Designing a minibinder against an HPt domain-containing protein from Pseudoalteromonas

The target is an HPt domain-containing protein from Pseudoalteromonas, and the binder is an 89-residue minibinder.

Target sequence: MINQATFSQLQQDVGEQLAIQLLEVYLTESLELIKKLDIDSPQDVLEITAHSLKSSSRSYGALELASLCEKIEHQVKIGGVNAEVSTLITDVHAQSLVTFSHARELIDSTC

Starting binder sequence: SPAFIRMLRRIIRFASREFGIDERELEEFVDKHLEGPEERELSPERVATIAKMLLRLLVRQAGRAGREGREAADERERFFREAARELSQ

All structures and binding effects described here are computed estimates from models, and none has been tested by experiment.

The first variant carries Arg56Gln, a substitution in the binder's helix 3 that replaces a long, positively charged side chain with a shorter, neutral polar one. Predicted binding is reduced, so the starting design remains the current lead. Neither version is placed against the target with any certainty, so there are no dependable contacts to compare. Losing the positive charge may be part of the cost, but that is only an inference.

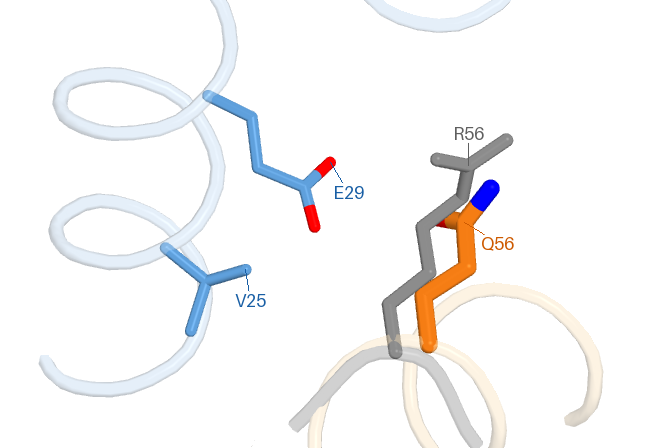
Close-up of Arg56Gln, with the old side chain in gray, the new one in orange and the target's Val25 and Glu29 in blue. Throughout, dashed lines are the polar contacts of just the one model drawn; the discussion ignores those that don't recur across predictions.

The next variant makes a gentler change in the same helix: Leu54Val, which trims one nonpolar side chain to a slightly smaller one. It is predicted to be tolerated, with binding essentially unchanged, and the current lead stays as it is. The models still give no reliable placement at this position. The similar character of the two residues is a plausible reason for the small effect.

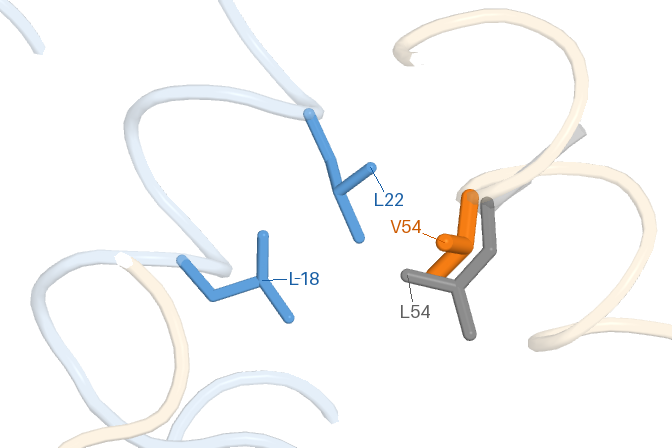
Close-up of Leu54Val, with the target's Leu18 and Leu22.

Three substitutions come together in the next variant: Leu42Phe in the loop before helix 3, Arg56Gln in helix 3, and Asp74Ile in helix 4. Predicted affinity decreases, and the starting design is kept. Arg56Gln is also unfavorable on its own, so it may contribute here, but the shares of Leu42Phe and Asp74Ile cannot be separated. The uncertain modeled placement offers no contacts to settle the matter.

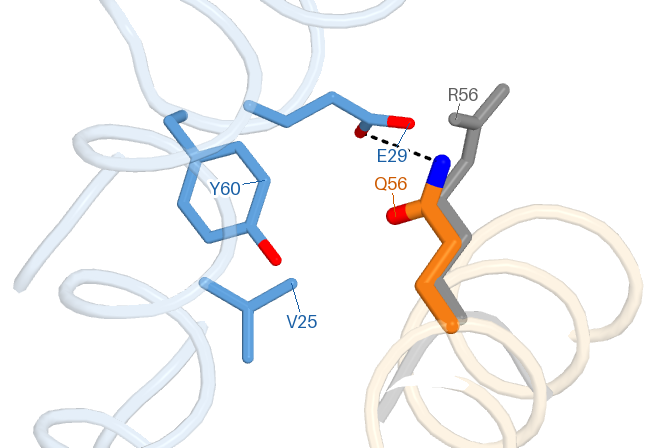
Close-up of Arg56Gln in the triple variant, with the target's Val25, Glu29 and Tyr60.

Arg60Asp, tested alone, reverses the charge of a side chain in helix 3 from positive to negative. The predicted effect is negative, and the current lead does not change. A negative charge would be repelled by any acidic target residue nearby, which may explain the loss. Without a trustworthy placement of either version, this remains a guess from charge alone.

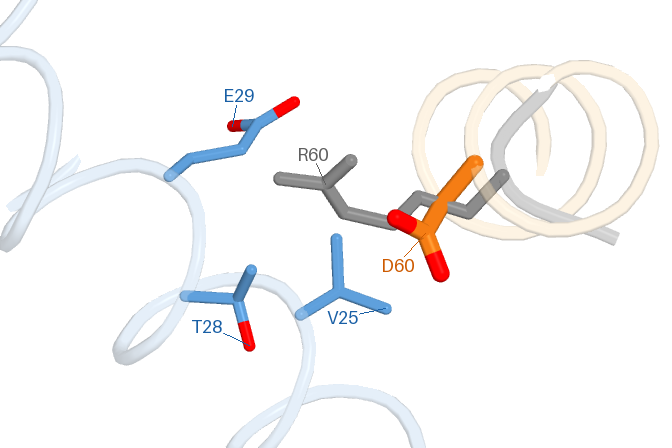
Close-up of Arg60Asp, with the target's Val25, Thr28 and Glu29.

The following variant combines Leu42Lys in the loop with Ile50Arg and Met53Ile in helix 3. Two nonpolar side chains become positively charged, while the third changes from a flexible nonpolar chain to a branched one. The set is predicted to weaken binding and is not carried forward. Placing charge where nonpolar side chains stood may be unfavorable, but the models show no dependable contacts, and the trio does not reveal which change matters most.

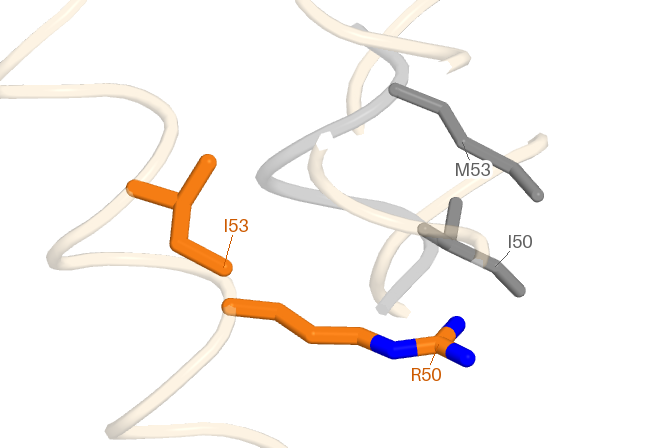
Close-up of Met53Ile and Ile50Arg, with the old binder laid onto the new pose and no target residue close enough to be drawn.

Met53Ile is then tried alone in the starting design. By itself it is predicted to be damaging, so it could account for at least part of the loss in the preceding trio. Both residues are nonpolar, so polarity is not the issue; the different shape of isoleucine may suit this position less well. No firm contacts are available to confirm that.

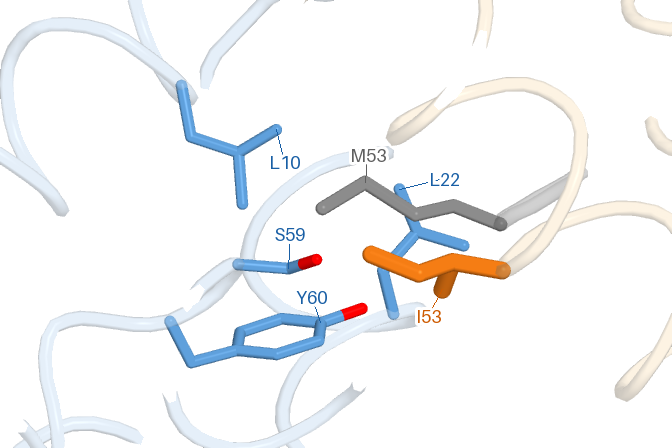
Close-up of Met53Ile, with the target's Leu10, Leu22, Ser59 and Tyr60.

Arg56Tyr returns to position 56 and puts a neutral aromatic ring in place of the charged arginine. Predicted binding is reduced here too, and the starting design remains in place. Gln and Tyr differ greatly in size and aromaticity, yet both remove the positive charge and both are unfavorable as single changes. That fits a useful role for the charge in this background, although the modeled contacts cannot verify it.

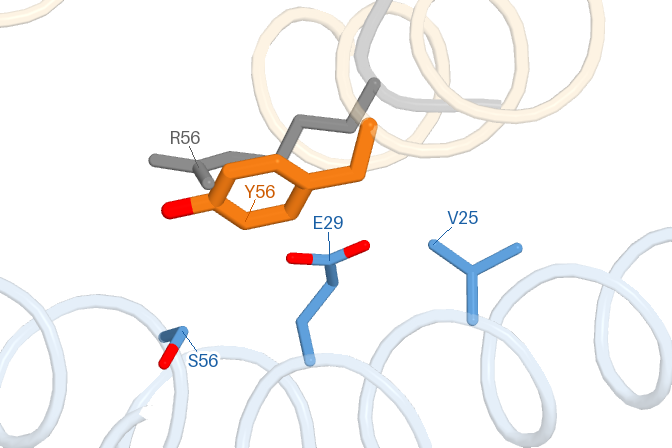
Close-up of Arg56Tyr, with the target's Val25, Glu29 and Ser56.

The next variant joins Pro37Val in a loop with Thr49Glu and Arg56Gln in helix 3. Predicted binding is improved, and this triple variant becomes the current lead. Its modeled interface is also clearer: Val37 lies against the target's Val14, Glu49 hydrogen-bonds to and packs against Ser59, and Gln56 makes only slight contact with Val25. Nonpolar Val37 is a natural partner for Val14, and Glu49 for the polar Ser59. The credit belongs to the combination, since Arg56Gln alone is unfavorable in the starting design and the other two substitutions have no separate test.

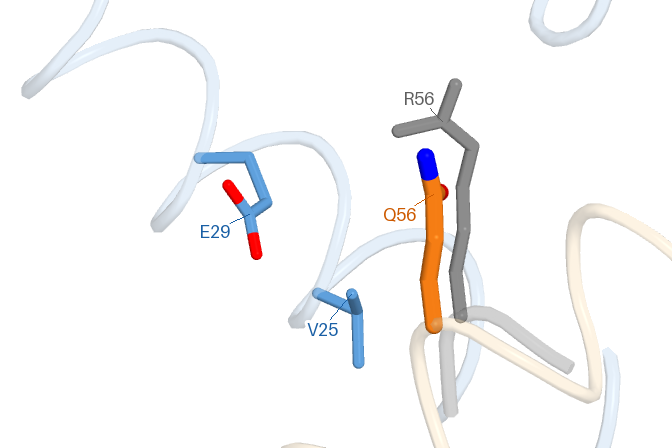
Close-up of Arg56Gln in the triple variant, with the target's Val25 and Glu29.

Starting from that lead, Glu49Gln removes the negative charge but keeps a polar side chain of similar size. The predicted effect is neutral, and Glu49 is retained. In the model, the hydrogen bond to the target's Ser59 disappears and only a light contact remains. Since predicted affinity hardly moves, that bond probably contributes little on its own.

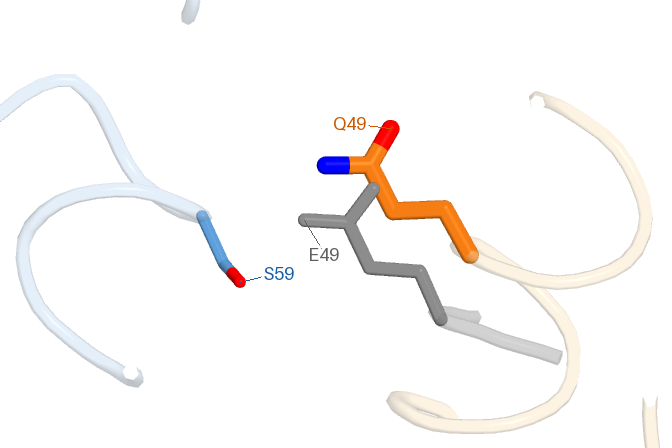
Close-up of Glu49Gln, with the target's Ser59.

Val37Leu, Ile50Ser and Leu57Ile are combined next, one in the loop and two in helix 3. Together they are predicted to be severely damaging, and the current lead is unchanged. Before the changes, Val37 packs against the target's Val14, Ile50 against Asp13 and Val14, and Leu57 against Gln21, Leu22 and Val25. Afterward, the model no longer places any of the three reliably. Ile50Ser swaps a nonpolar side chain for a small polar one beside Val14, a plausible source of weakness, but the trio does not isolate it.

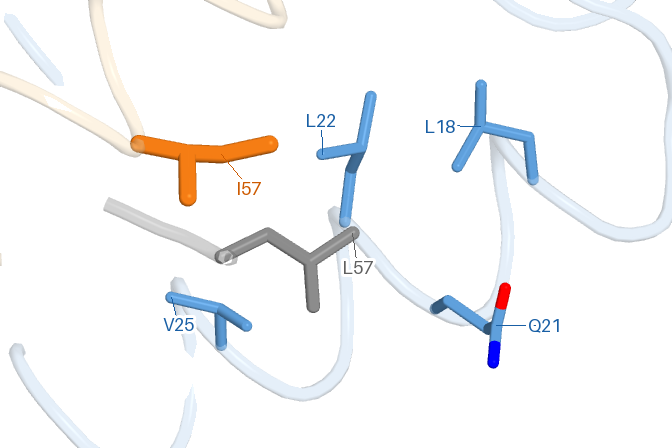
Close-up of Leu57Ile, with the variant laid onto the earlier design's pose and the target's Leu18, Gln21, Leu22 and Val25 drawn.

Arg78Asp reverses a charge in helix 4. This single substitution is predicted to strengthen binding by a large margin, and it joins the current lead. Residue 78 has no lasting contact with the target before or after, so the benefit appears to be indirect. Elsewhere, Leu34 now packs on the target's Val14 and Leu57 on Leu18, while Arg70 exchanges a salt bridge with Glu47 for one with Glu29 and leaves Ile48. Arg40 loses a hydrogen bond to the backbone of Asp13. The contacts show a rearranged interface but not why residue 78 triggers it.

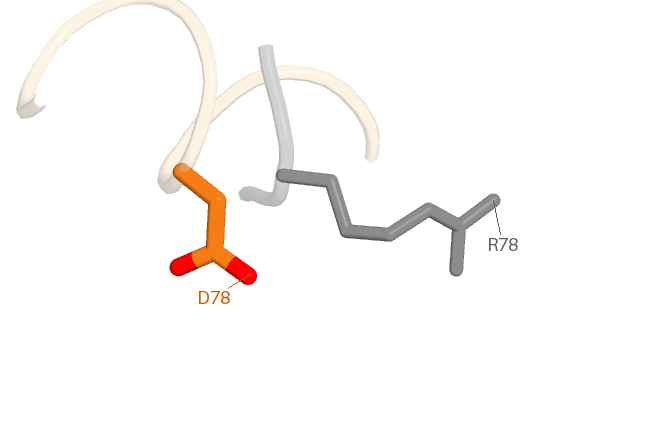
Close-up of Arg78Asp, with no target residue close enough to be drawn.

The next variant brings together Arg10Ala in helix 1, Leu42Phe in the loop and Ile50Leu in helix 3. Predicted affinity increases, and all three substitutions enter the current lead. Ala10, like Arg10, does not touch the target, and Phe42 keeps the packing on Asp13 that Leu42 had. Leu50 has only faint contact with Leu10 and Val14, where Ile50 packed on Asp13 and Val14. Gln56 gains packing on Val25 and Glu77 a hydrogen bond to His51, but Val37 loses Val14, Leu54 loses Leu18 and Leu57 loses Val25. This mixed exchange does not clearly explain the gain, which belongs to the set.

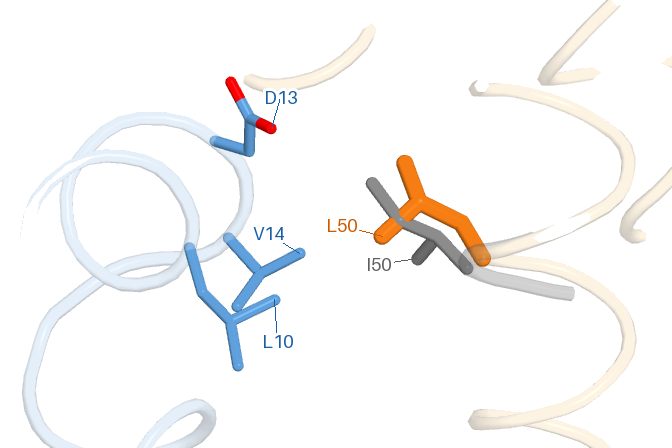
Close-up of Ile50Leu, with the target's Leu10, Asp13 and Val14.

Ser1Met at the start of the chain, Met7Ile in helix 1 and Glu68Arg in helix 4 form the next variant. Predicted binding is greatly reduced, so none is kept. None of these residues steadily touches the target in either version. The modeled losses are elsewhere: Phe29 leaves the target's Leu18, and Leu34 leaves both Val14 and Leu18, while Leu57 gains Val25. Losing nonpolar packing fits the weaker prediction, but the responsible substitution is unknown.

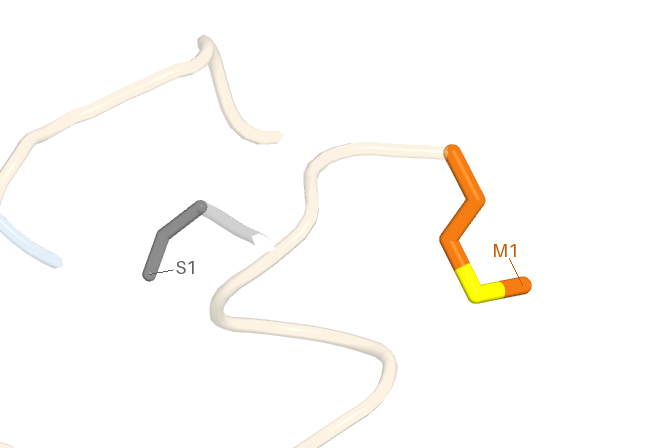
Close-up of Ser1Met, with the old binder laid onto the new pose and no target residue close enough to be drawn.

Glu23Lys is a single charge reversal in helix 2. It is predicted to be strongly damaging, and Glu23 stays. The residue has no steady target contact with either side chain. His33 loses its packing on the target's Leu18 and Leu34 its packing on Val14, although Val37 regains Val14. Arg70 also moves away from the like-charged Lys36, which should help rather than hurt. The lost packing may matter, but its link to position 23 is unclear.

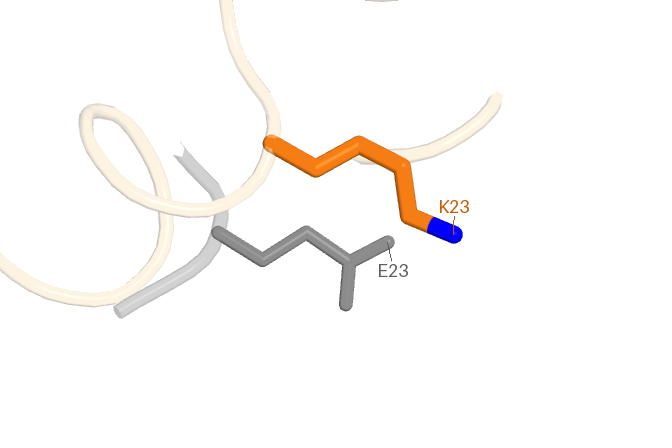
Close-up of Glu23Lys, with no target residue close enough to be drawn.

Another variant combines Ser16Ala in helix 1, Asp31Glu in helix 2 and Asp74Ile in helix 4. The predicted effect is strongly negative, leaving the current lead intact. Asp74 hydrogen-bonds to the target's Ser52; Ile74 can only pack against it. Phe29 and Leu34 also lose their nonpolar contacts with Leu18 and Val14, despite new packing by Leu54 on Leu18 and Leu57 on Val25. Replacing an acid with a nonpolar side chain beside a serine may contribute, but the effect of Asp74Ile is not isolated.

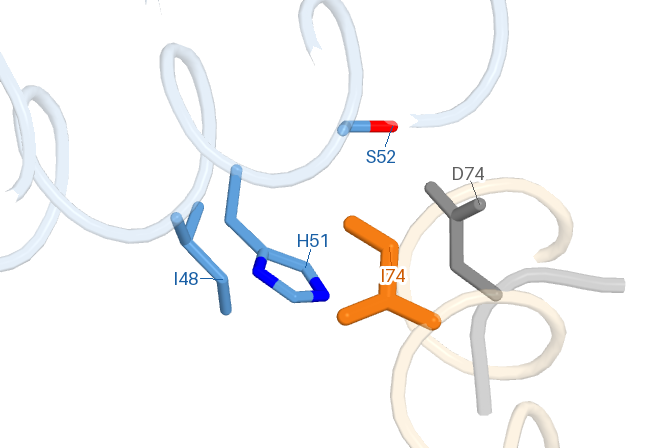
Close-up of Asp74Ile, with the target's Ile48, His51 and Ser52.

Lys32Arg exchanges one positively charged side chain for another in helix 2. Predicted binding is unchanged, and Lys32 is kept. Neither side chain holds a steady contact with the target, and the charge is preserved, so a small effect is reasonable.

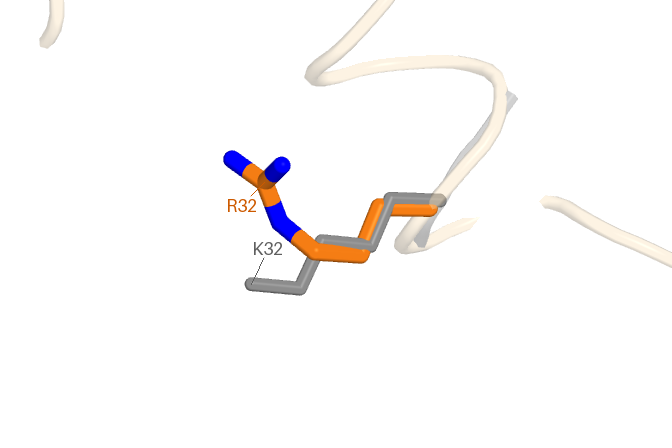
Close-up of Lys32Arg, with no target residue close enough to be drawn.

Arg40Met in the loop is combined with Arg46Leu and Leu57Ile in helix 3. Predicted affinity decreases sharply, and the variant is rejected. In the current lead, Arg40 hydrogen-bonds to the backbone of the target's Gln12 and both packs on and forms a salt bridge with Asp13. Arg46 forms another salt bridge with Asp13, while Leu57 packs on Leu18, Gln21 and Leu22. None of the replacements has a reliable modeled placement. Neutral Met and Leu cannot form those salt bridges, a likely part of the loss, though Leu57Ile may also contribute.

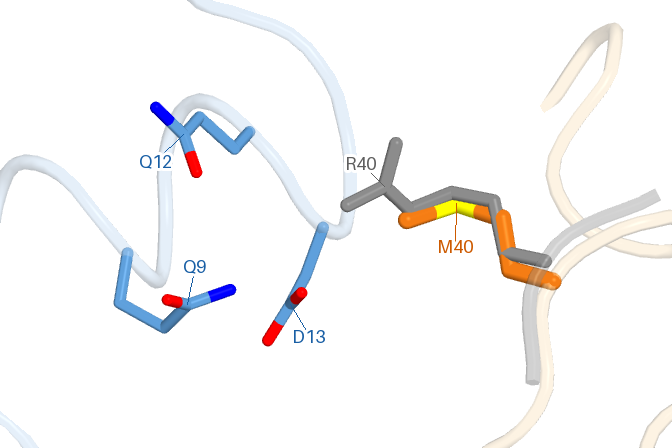
Close-up of Arg40Met, with the variant laid onto the earlier design's pose and the target's Gln9, Gln12 and Asp13 drawn.

The best design overall is therefore the one carrying Arg10Ala, Pro37Val, Leu42Phe, Thr49Glu, Ile50Leu, Arg56Gln and Arg78Asp, with predicted binding far better than at the start.

Final binder sequence: SPAFIRMLRAIIRFASREFGIDERELEEFVDKHLEGVEEREFSPERVAELAKMLLQLLVRQAGRAGREGREAADEREDFFREAARELSQ

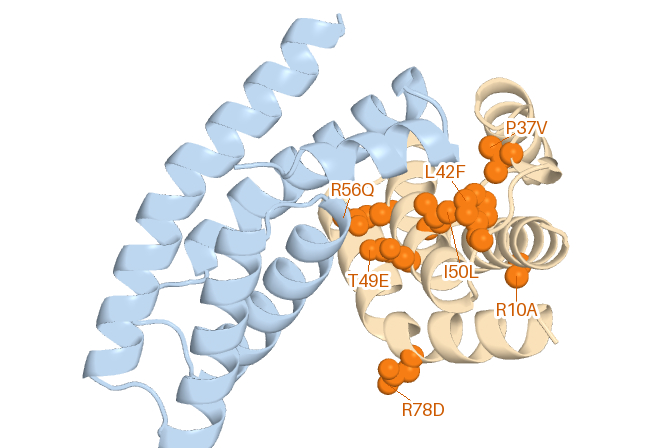
The whole final complex, with the target in pale blue, the binder in pale orange and the side chains that differ from the start shown as orange spheres.

The predictions favor a binder that offers this target a nonpolar center with charged and polar contacts around it. Phe29, His33, Leu34 and Leu57 of the binder meet the target's Leu18, with Leu34 also reaching Val14 and Leu57 reaching Gln21 and Leu22. Met53 packs on Leu10, Leu22, Ser59 and Tyr60, and isoleucine is unfavorable there even as a single change. Leu57 is best left alone for now: both variants with Leu57Ile fare badly, but always alongside other substitutions.

Near the target's Asp13, positive side chains at positions 40 and 46 look well suited, although their loss is tested only together with Leu57Ile. Arg70 pairs with Glu29 but sits near the like-charged Lys36. Polar contacts come from Lys52 to Ser55, Glu49 to Ser59, Asp74 to Ser52 and Glu77 to His51. Position 49 accepts Gln equally well in the predictions, while a nonpolar residue at 74 appears only in unfavorable combinations.

Position 56 depends on context: Gln is unfavorable alone in the starting design, yet belongs to the combination that first improves it. Residues away from the interface also deserve care, since Arg78Asp helps greatly and Glu23Lys hurts greatly without either touching the target. The predictions favor keeping the nonpolar center and the positive charges facing Asp13, and testing distant charge changes one at a time.